A nanobody against an NlpC/P60 domain-containing protein

The surface covered by this nanobody was mostly helical, with acidic side chains toward one end and a hydrophobic patch beside them. It belonged to an NlpC/P60 domain-containing protein from Comamonadaceae. All structures and binding effects described here were computed, and none was measured in a laboratory.

Target sequence: MKPIDFPTPNPRGWAGLASALGLALLLQGCGTTKPPTSQARPVAQRSEQAVERGRDVALYAMSLLDQGYRWGGRGPATGFDCSGLVVHVFREAAGLDLNGNAAALSRQSRPVQAGALQAGDLLFFNTLGQPNSHVGVYVGQGKFVHAANERSGVRMDRLSDRYYAARFEGAKTMLD

Starting nanobody: EVQLVESGGGLVQAGGSLRLSCVASGIDVELSQMAWYRQPPGNERDWVATIGKRKTFYADSVKGRFTVSRDNAKNTLYLQMNSLEPEDTATYYCWDLDNQIWGQGTLVTVSS

Folding the sequences together gives this model.
């Protein structure tokens, strides 16, 4: 994102003209530096409740290890796909009704600041040649749970694994 | 090392009850996150219930019929199974989530 992209042109008249005011004024003192309003700030700290809900999410996600994978699957009885696992886990463990595929979940969540990753955060990957085409649930200690594919189903992998590290696009949260 | 030993399985009539035990060593059951799974004959292993420090989760198929509990003095996890159905026939496994260690399983057969 370009940090100085202001789409509305300022009438520069404020400038020199307010001259006598050194004004640059008036207008220039306005607004201290601030980040773009349309972009979410990365989450750095979490409330105690968000930390506890994240732990519940991670615990439940780990309970579903070795469950079957099914394209479009949304539950234990039918099998999961990657976003279906996340939707199910967040509904059952956190009481949040999410919907959509991995890309939609990415748009519904807030970025997590580097170093602030915690259990229950979502990890997004490009495994299908499209941004945010795969999603998993971070469970701590560099590990995440996801519905990987039809052969392995729901499994736990390490973020430091070369395959996932090369495709990692960011961590986001639903729980702050 | 962590070891989990299940017991209490057997033959029971439909509608009956059975309590499974999972005796743990190498971990403290009170402080552990643990689960029960089952594997029906010829089928994949299914999740049954998970007990954490704050919450306990149950599979929909067992909610209201099965209860997980701990006996800290005996370092044992229990699965109380009530209103058993033939579909509950399976080998039941105890699992320690943190160390990813399985027990050897105990067979439950529910006859109609």
């Amino acid at each position: 994102m370009k940090p100085i992209d202001f789409p509305t042109p300022n009438p520069r008249g404020w400038a020199g003209l307010a001259s006598a005011l050194g004004l640059a004024l008036l207008l220039q003192g306005c607004g201290t530096t601030k980040p773009p309003t349309s972009q979410a700030r990365p989450v750095a700290q979490r409330s105690e409740q968000a930390v506890e809900r994240g732990r519940d999410v991670a615990l439940y996600a780990m309970s579903l290890l070795d469950q079957g994978y099914r394209w479009g699957g949304r539950g234990p009885a039918t099998g999961f796909d990657c976003s279906g696992l996340v939707v199910h886990v967040f509904r059952e463990a956190a009481g949040l009704d999410l919907n959509g595929n991995a890309a939609a979940l990415s748009r519904q969540s807030r970025p997590v600041q580097a170093g602030a990753l915690q259990a229950g955060d979502l990890l997004f990957f490009n495994t299908l040649g499209q941004p945010n085409s795969h999603v998993g649930v971070y469970v701590g200690q560099g590990k995440f749970v996801h519905a990987a594919n039809e052969r392995s189903g729901v499994r736990m992998d390490r973020l430091s694994d070369r395959y996932y590290a090369a495709r990692f696009e960011g961590a986001k949260t639903m729980l702050d | 090392e962590v070891q989990l030993v299940e017991s209490g399985g057997g033959l029971v009539q439909a509608g009956g009850s059975l309590r499974l035990s999972c005796v743990a060593s190498g971990i403290d059951v009170e402080l552990s996150q643990m689960a029960w799974y089952r594997q029906p004959p010829g089928n994949e292993r299914d999740w049954v219930a998970t007990i954490g420090k704050r919450k306990t989760f149950y599979a929909d198929s067992v909610k209201g019929r099965f209860t997980v509990s701990r006996d800290n003095a005996k370092n044992t996890l229990y699965l109380q199974m009530n209103s058993l159905e033939p579909e509950d026939t399976a080998t039941y496994y105890c699992w320690d989530l943190d160390n990813q260690i399985w027990g050897q399983g105990t067979l439950v057969t529910v006859s109609s």

Residues are numbered sequentially along each chain, without an antibody numbering scheme. At the start, binder R54 and K55 in CDR2 formed salt bridges with target D56. Binder Q33, T50, F57 and L97 gathered around target L59. From the framework, binder W47 lay against target Y60, S63 and L64, while binder Y37 hydrogen-bonded to the backbone of target S63, a residue also bonded by binder T50. Each mutant altered the binder and was compared with the running best, initially this design.

1. K55M/F57V pushed predicted binding sharply downward. Binder K55 had paired with target D56 and hydrogen-bonded to the backbone of target A93, while F57 had covered target L59, Y60 and A93. Methionine lacks the charge and valine much of the surface, but either change could have been responsible. The mutant could not be placed reliably on the target.

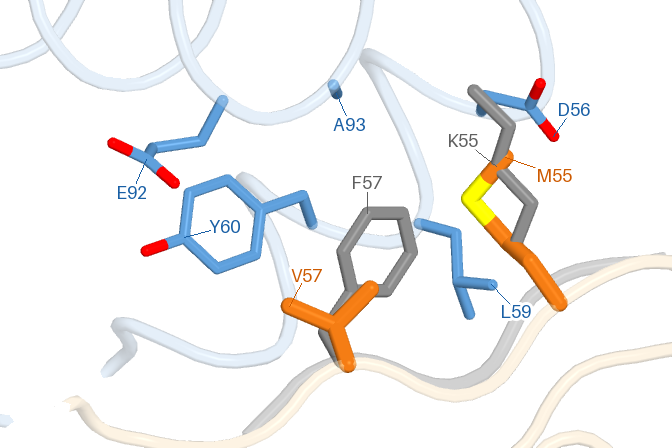
K55M/F57V laid onto the earlier pose near target D56, L59, Y60 and A93, with old side chains gray, new ones orange and target residues blue. In every panel, a dashed line is a polar contact in that particular model; only those that persist from model to model count as bonds in the text.

2. In the presence of G52N, modelled binding appeared greatly diminished. Binder G52, in CDR2, had only grazed target L59, yet asparagine left no dependable binding geometry. The position may have lacked room for a side chain, or the loop may have needed backbone angles that glycine adopts most easily.

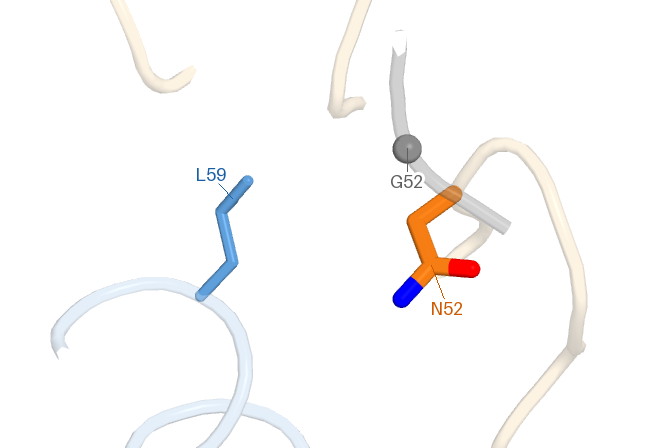
G52N beside target L59.

3. Carrying G52F/K55L, the binder was predicted to be severely impaired, and its placement became uncertain. A large ring replaced the glycine next to target L59, and leucine removed the charge facing target D56. Both changes were plausible causes.

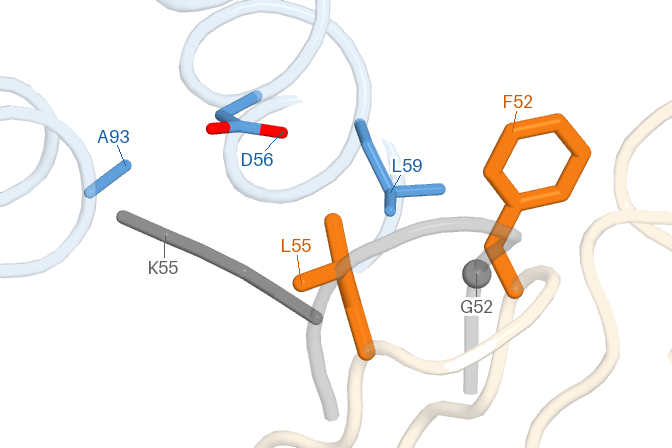
G52F/K55L laid onto the earlier pose, with target D56, L59 and A93.

4. The L97P mutant's predicted engagement with the target faded, though less steeply than in the preceding cases. Binder L97, in CDR3, had rested against target L59 and M62, and no trustworthy arrangement emerged with proline. Its shorter reach and constrained backbone probably suited this hydrophobic patch poorly.

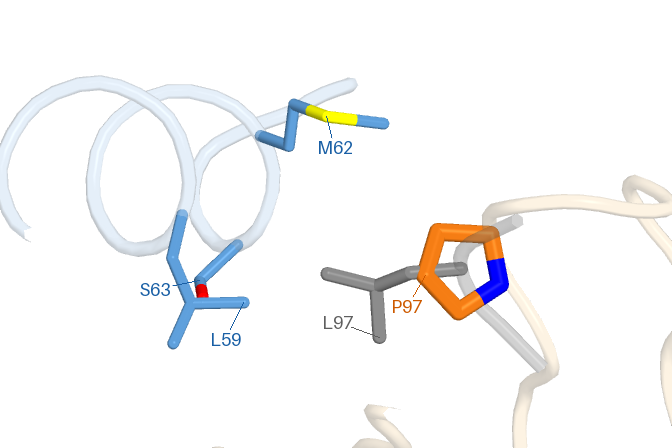
L97P laid onto the earlier pose, with target L59, M62 and S63.

5. For G52L/F57Y, the predicted outcome was a large loss of affinity. Leucine added bulk where glycine had skirted target L59, and tyrosine added a hydroxyl to the ring covering target L59, Y60 and A93. The complex was poorly defined. Since G52N alone had been damaging, losing glycine may have sufficed, leaving tyrosine's own effect unknown.

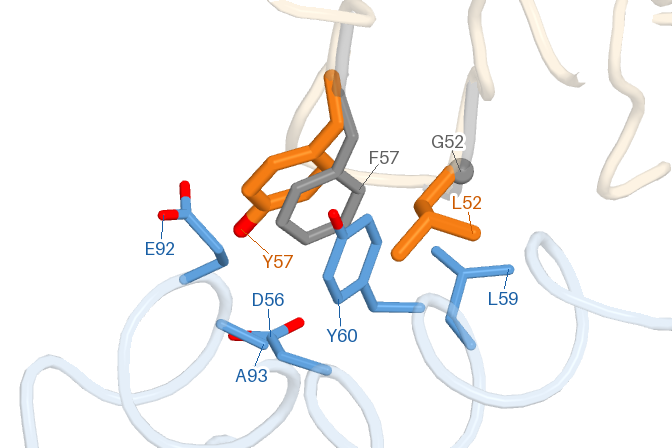
G52L/F57Y laid onto the earlier pose, with target D56, L59, Y60 and A93.

6. Bearing K55H/L97F, the binder was expected to bind much less strongly and found no convincing position. Histidine, shorter than lysine and mostly neutral, was probably a poor partner for target D56. Phenylalanine may have been too bulky where leucine had met target L59 and M62. The two effects could not be separated.

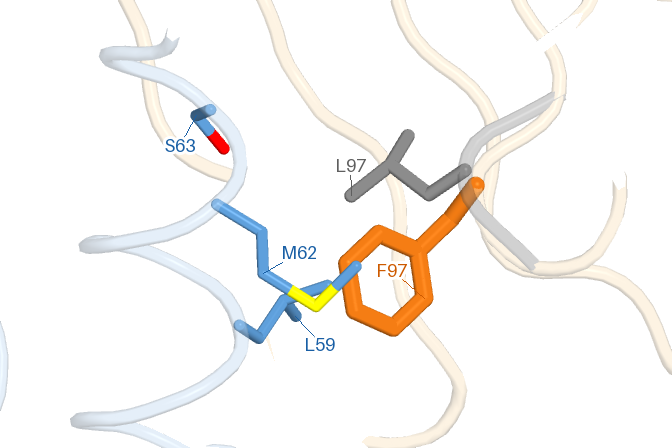
L97F laid onto the earlier pose, with target L59, M62 and S63.

7. Q100I left predicted binding about where it was. Binder Q100, in CDR3, had brushed target K143 and M156, and isoleucine made similarly faint contact with target M62 and M156. Added hydrophobicity apparently offered little without closer packing, and the change was not kept.

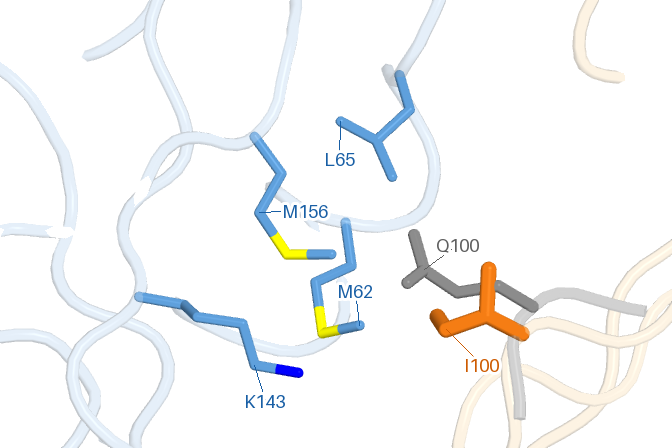
Q100I near target M62, L65, K143 and M156.

8. With K53E/K55R present, modelled binding appeared enhanced. Binder position 53, in CDR2, made no lasting target contact as either residue. Binder R55 preserved lysine's packing against target D56 and its hydrogen bond to the A93 backbone, although the salt bridge was not seen in this model. These contacts did not explain the gain, and neither change could be credited alone. Both were carried into the new running best.

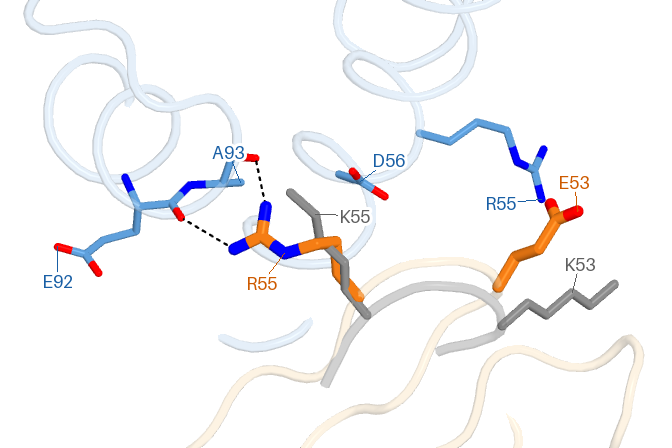
K53E/K55R with target R55, D56, E92 and A93.

9. Carrying F57V, the binder was greatly impaired in predicted binding relative to the running best, with no well-defined complex. This time valine was tested alone. The phenylalanine ring had spanned target L59, Y60 and A93, a surface probably too broad for a small branched side chain.

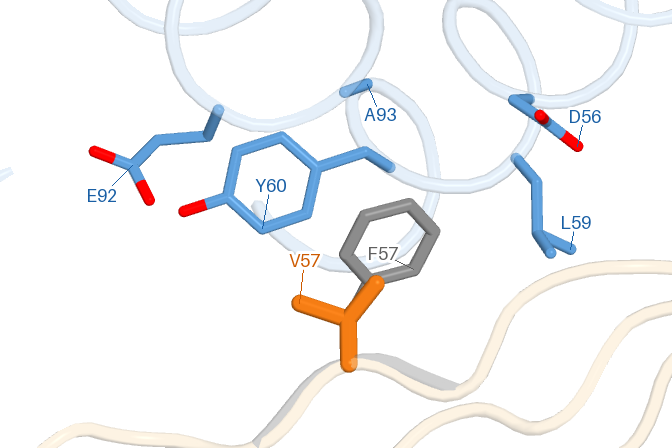
F57V laid onto the earlier pose, with target L59, Y60 and A93.

10. The R54I mutant's computed engagement fell steeply. In the running best, binder R54 lay along target E52, hydrogen-bonded to its backbone and formed salt bridges with both E52 and D56. Isoleucine could supply none of these polar interactions, which probably explained why the mutant had no reliable placement.

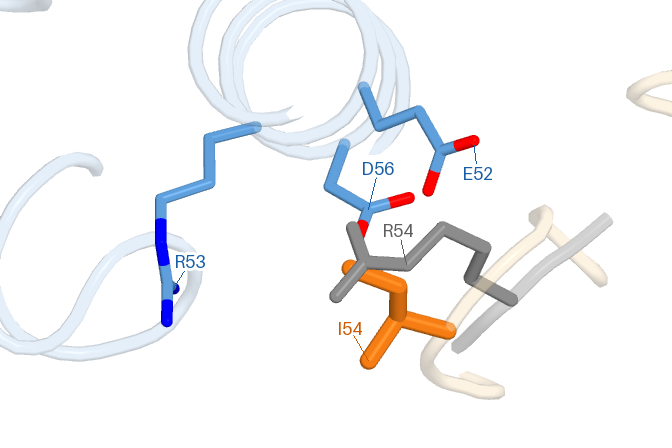
R54I near target E52, R53 and D56.

11. R55E gave a large predicted loss of affinity and an uncertain orientation. Binder R55 had leaned on target D56 and donated a hydrogen bond to the backbone of target A93. Glutamate removed that donor and brought a negative charge toward an aspartate, so repulsion probably compounded the loss.

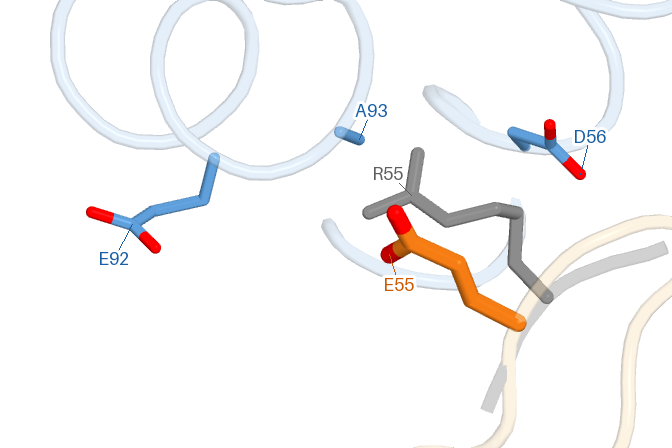
R55E near target D56, E92 and A93.

12. Bearing Q33L, the binder was predicted to bind far less strongly. Binder Q33, in CDR1, had packed against target L59. Leucine might seem a natural partner for another leucine, yet no credible binding mode remained. The old contact did not explain this, although the amide's polarity or shape may have mattered.

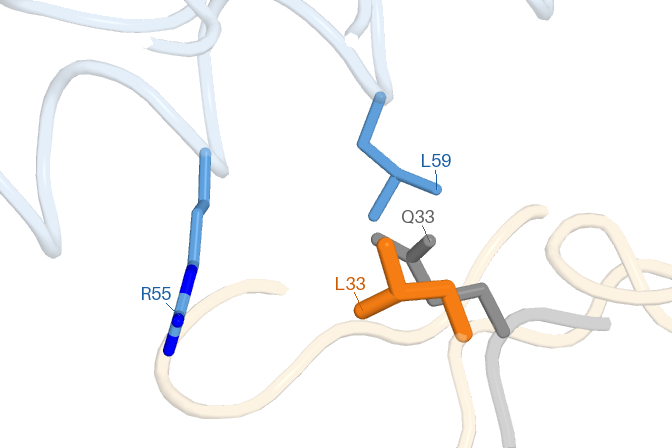
Q33L near target R55 and L59.

13. R54G/R55G drove predicted binding far downward, leaving the complex unresolved. Removing both binder arginines stripped away the side chains that met target E52, D56 and A93, and may also have loosened CDR2. The result agreed with the losses from single changes at each position.

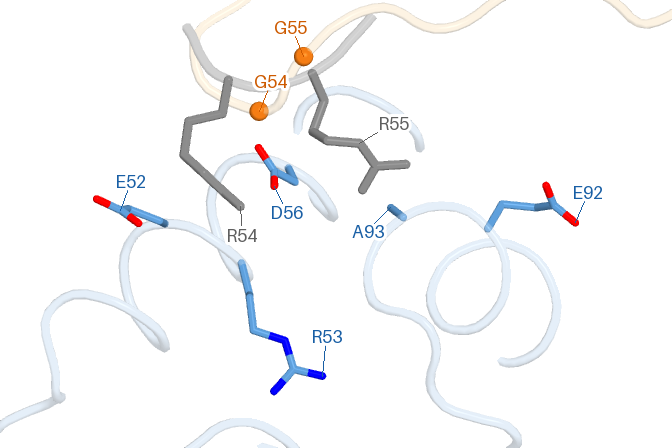
R54G/R55G laid onto the earlier pose, with target E52, D56 and A93.

14. In the presence of Q33I/I51S, modelled binding appeared much diminished, and the binder's position was doubtful. Binder Q33 had lain against target L59, which I51 in CDR2 had only skimmed. Isoleucine at 33 may have shared leucine's drawback, but serine at 51 could also have weakened the loop's internal packing.

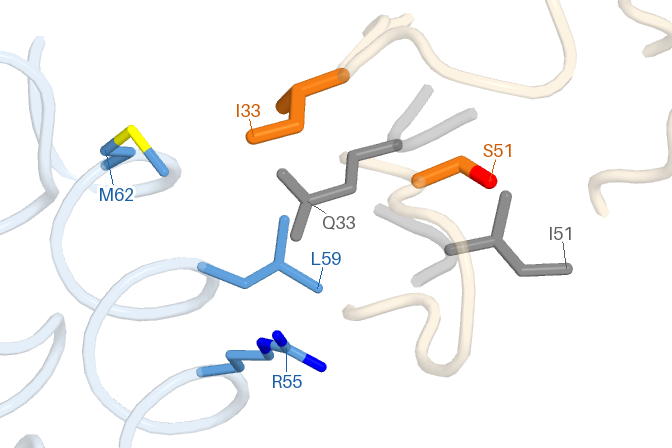
Q33I/I51S near target R55, L59 and M62.

15. Carrying Q33N, the binder was improved in predicted binding. Asparagine packed against target L59 as glutamine had, so no new contact accounted for the gain. Together with the leucine and isoleucine mutants, this suggested that the site favored an amide, with the shorter one fitting better. The mutant became the running best.

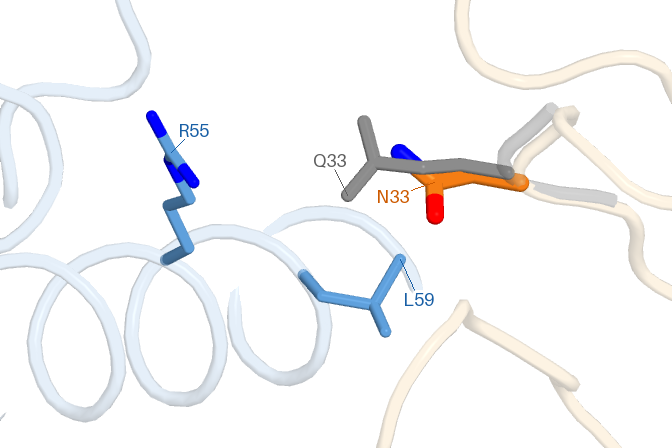
Q33N near target R55 and L59.

16. The R54K/R55H mutant's predicted engagement faded sharply, and no dependable geometry survived. In the running best, binder R54 formed salt bridges with target E52 and D56, while binder R55 now paired with D56 as well as bonding to the A93 backbone. Lysine kept a charge but lacked arginine's broad hydrogen-bonding group, and histidine offered little charge. Either could have caused the loss.

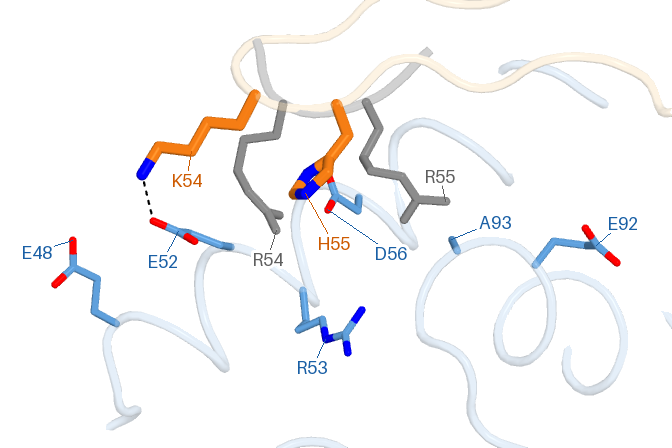
R54K/R55H near target E52, D56, E92 and A93.

17. For Q100R, the predicted outcome was a gain of affinity. Binder Q100 made only glancing contact with target M62 in the running best, whereas arginine packed against target M156, on a strand. Since isoleucine had made little difference, reach probably mattered more than hydrophobicity here. The change was kept.

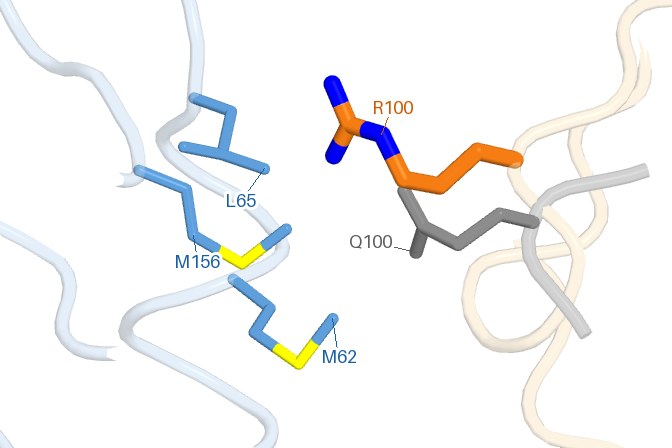
Q100R near target M62, L65 and M156.

The best design overall carried Q33N/K53E/K55R/Q100R. It was predicted to bind far better than the starting nanobody, and its interface was modelled with confidence.

Final nanobody: EVQLVESGGGLVQAGGSLRLSCVASGIDVELSNMAWYRQPPGNERDWVATIGERRTFYADSVKGRFTVSRDNAKNTLYLQMNSLEPEDTATYYCWDLDNRIWGQGTLVTVSS

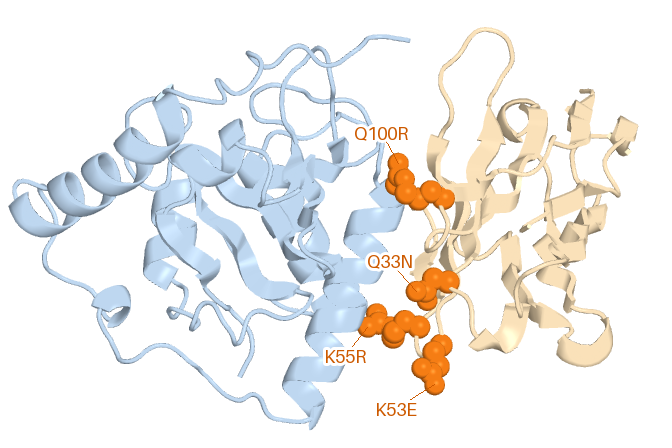
The final complex, with the target pale blue, the binder pale orange and the side chains that differ from the start as orange spheres.

At the target's acidic end, the predictions favored long, positively charged side chains. In the final model, binder R54 paired with target E52, and binder R55 paired with target D56 while bonding to the A93 backbone. Every mutant with a neutral or acidic residue at either position fared much worse. Binder K63, never varied, added a salt bridge to target E92.

Around target L59, the predictions favored particular shapes over added hydrophobicity: a short amide at binder 33, glycine at 52, phenylalanine at 57 to cover target L59, Y60 and A93, and leucine at 97 against target M62. Binder Y37, W47 and T50 maintained contacts around target S63, though alternatives went untested. At binder 100, they favored arginine reaching target M156. The changes to avoid were a side chain at 52, an aliphatic residue at 33, valine at 57, proline at 97 and the loss of positive charge facing target E52 and D56.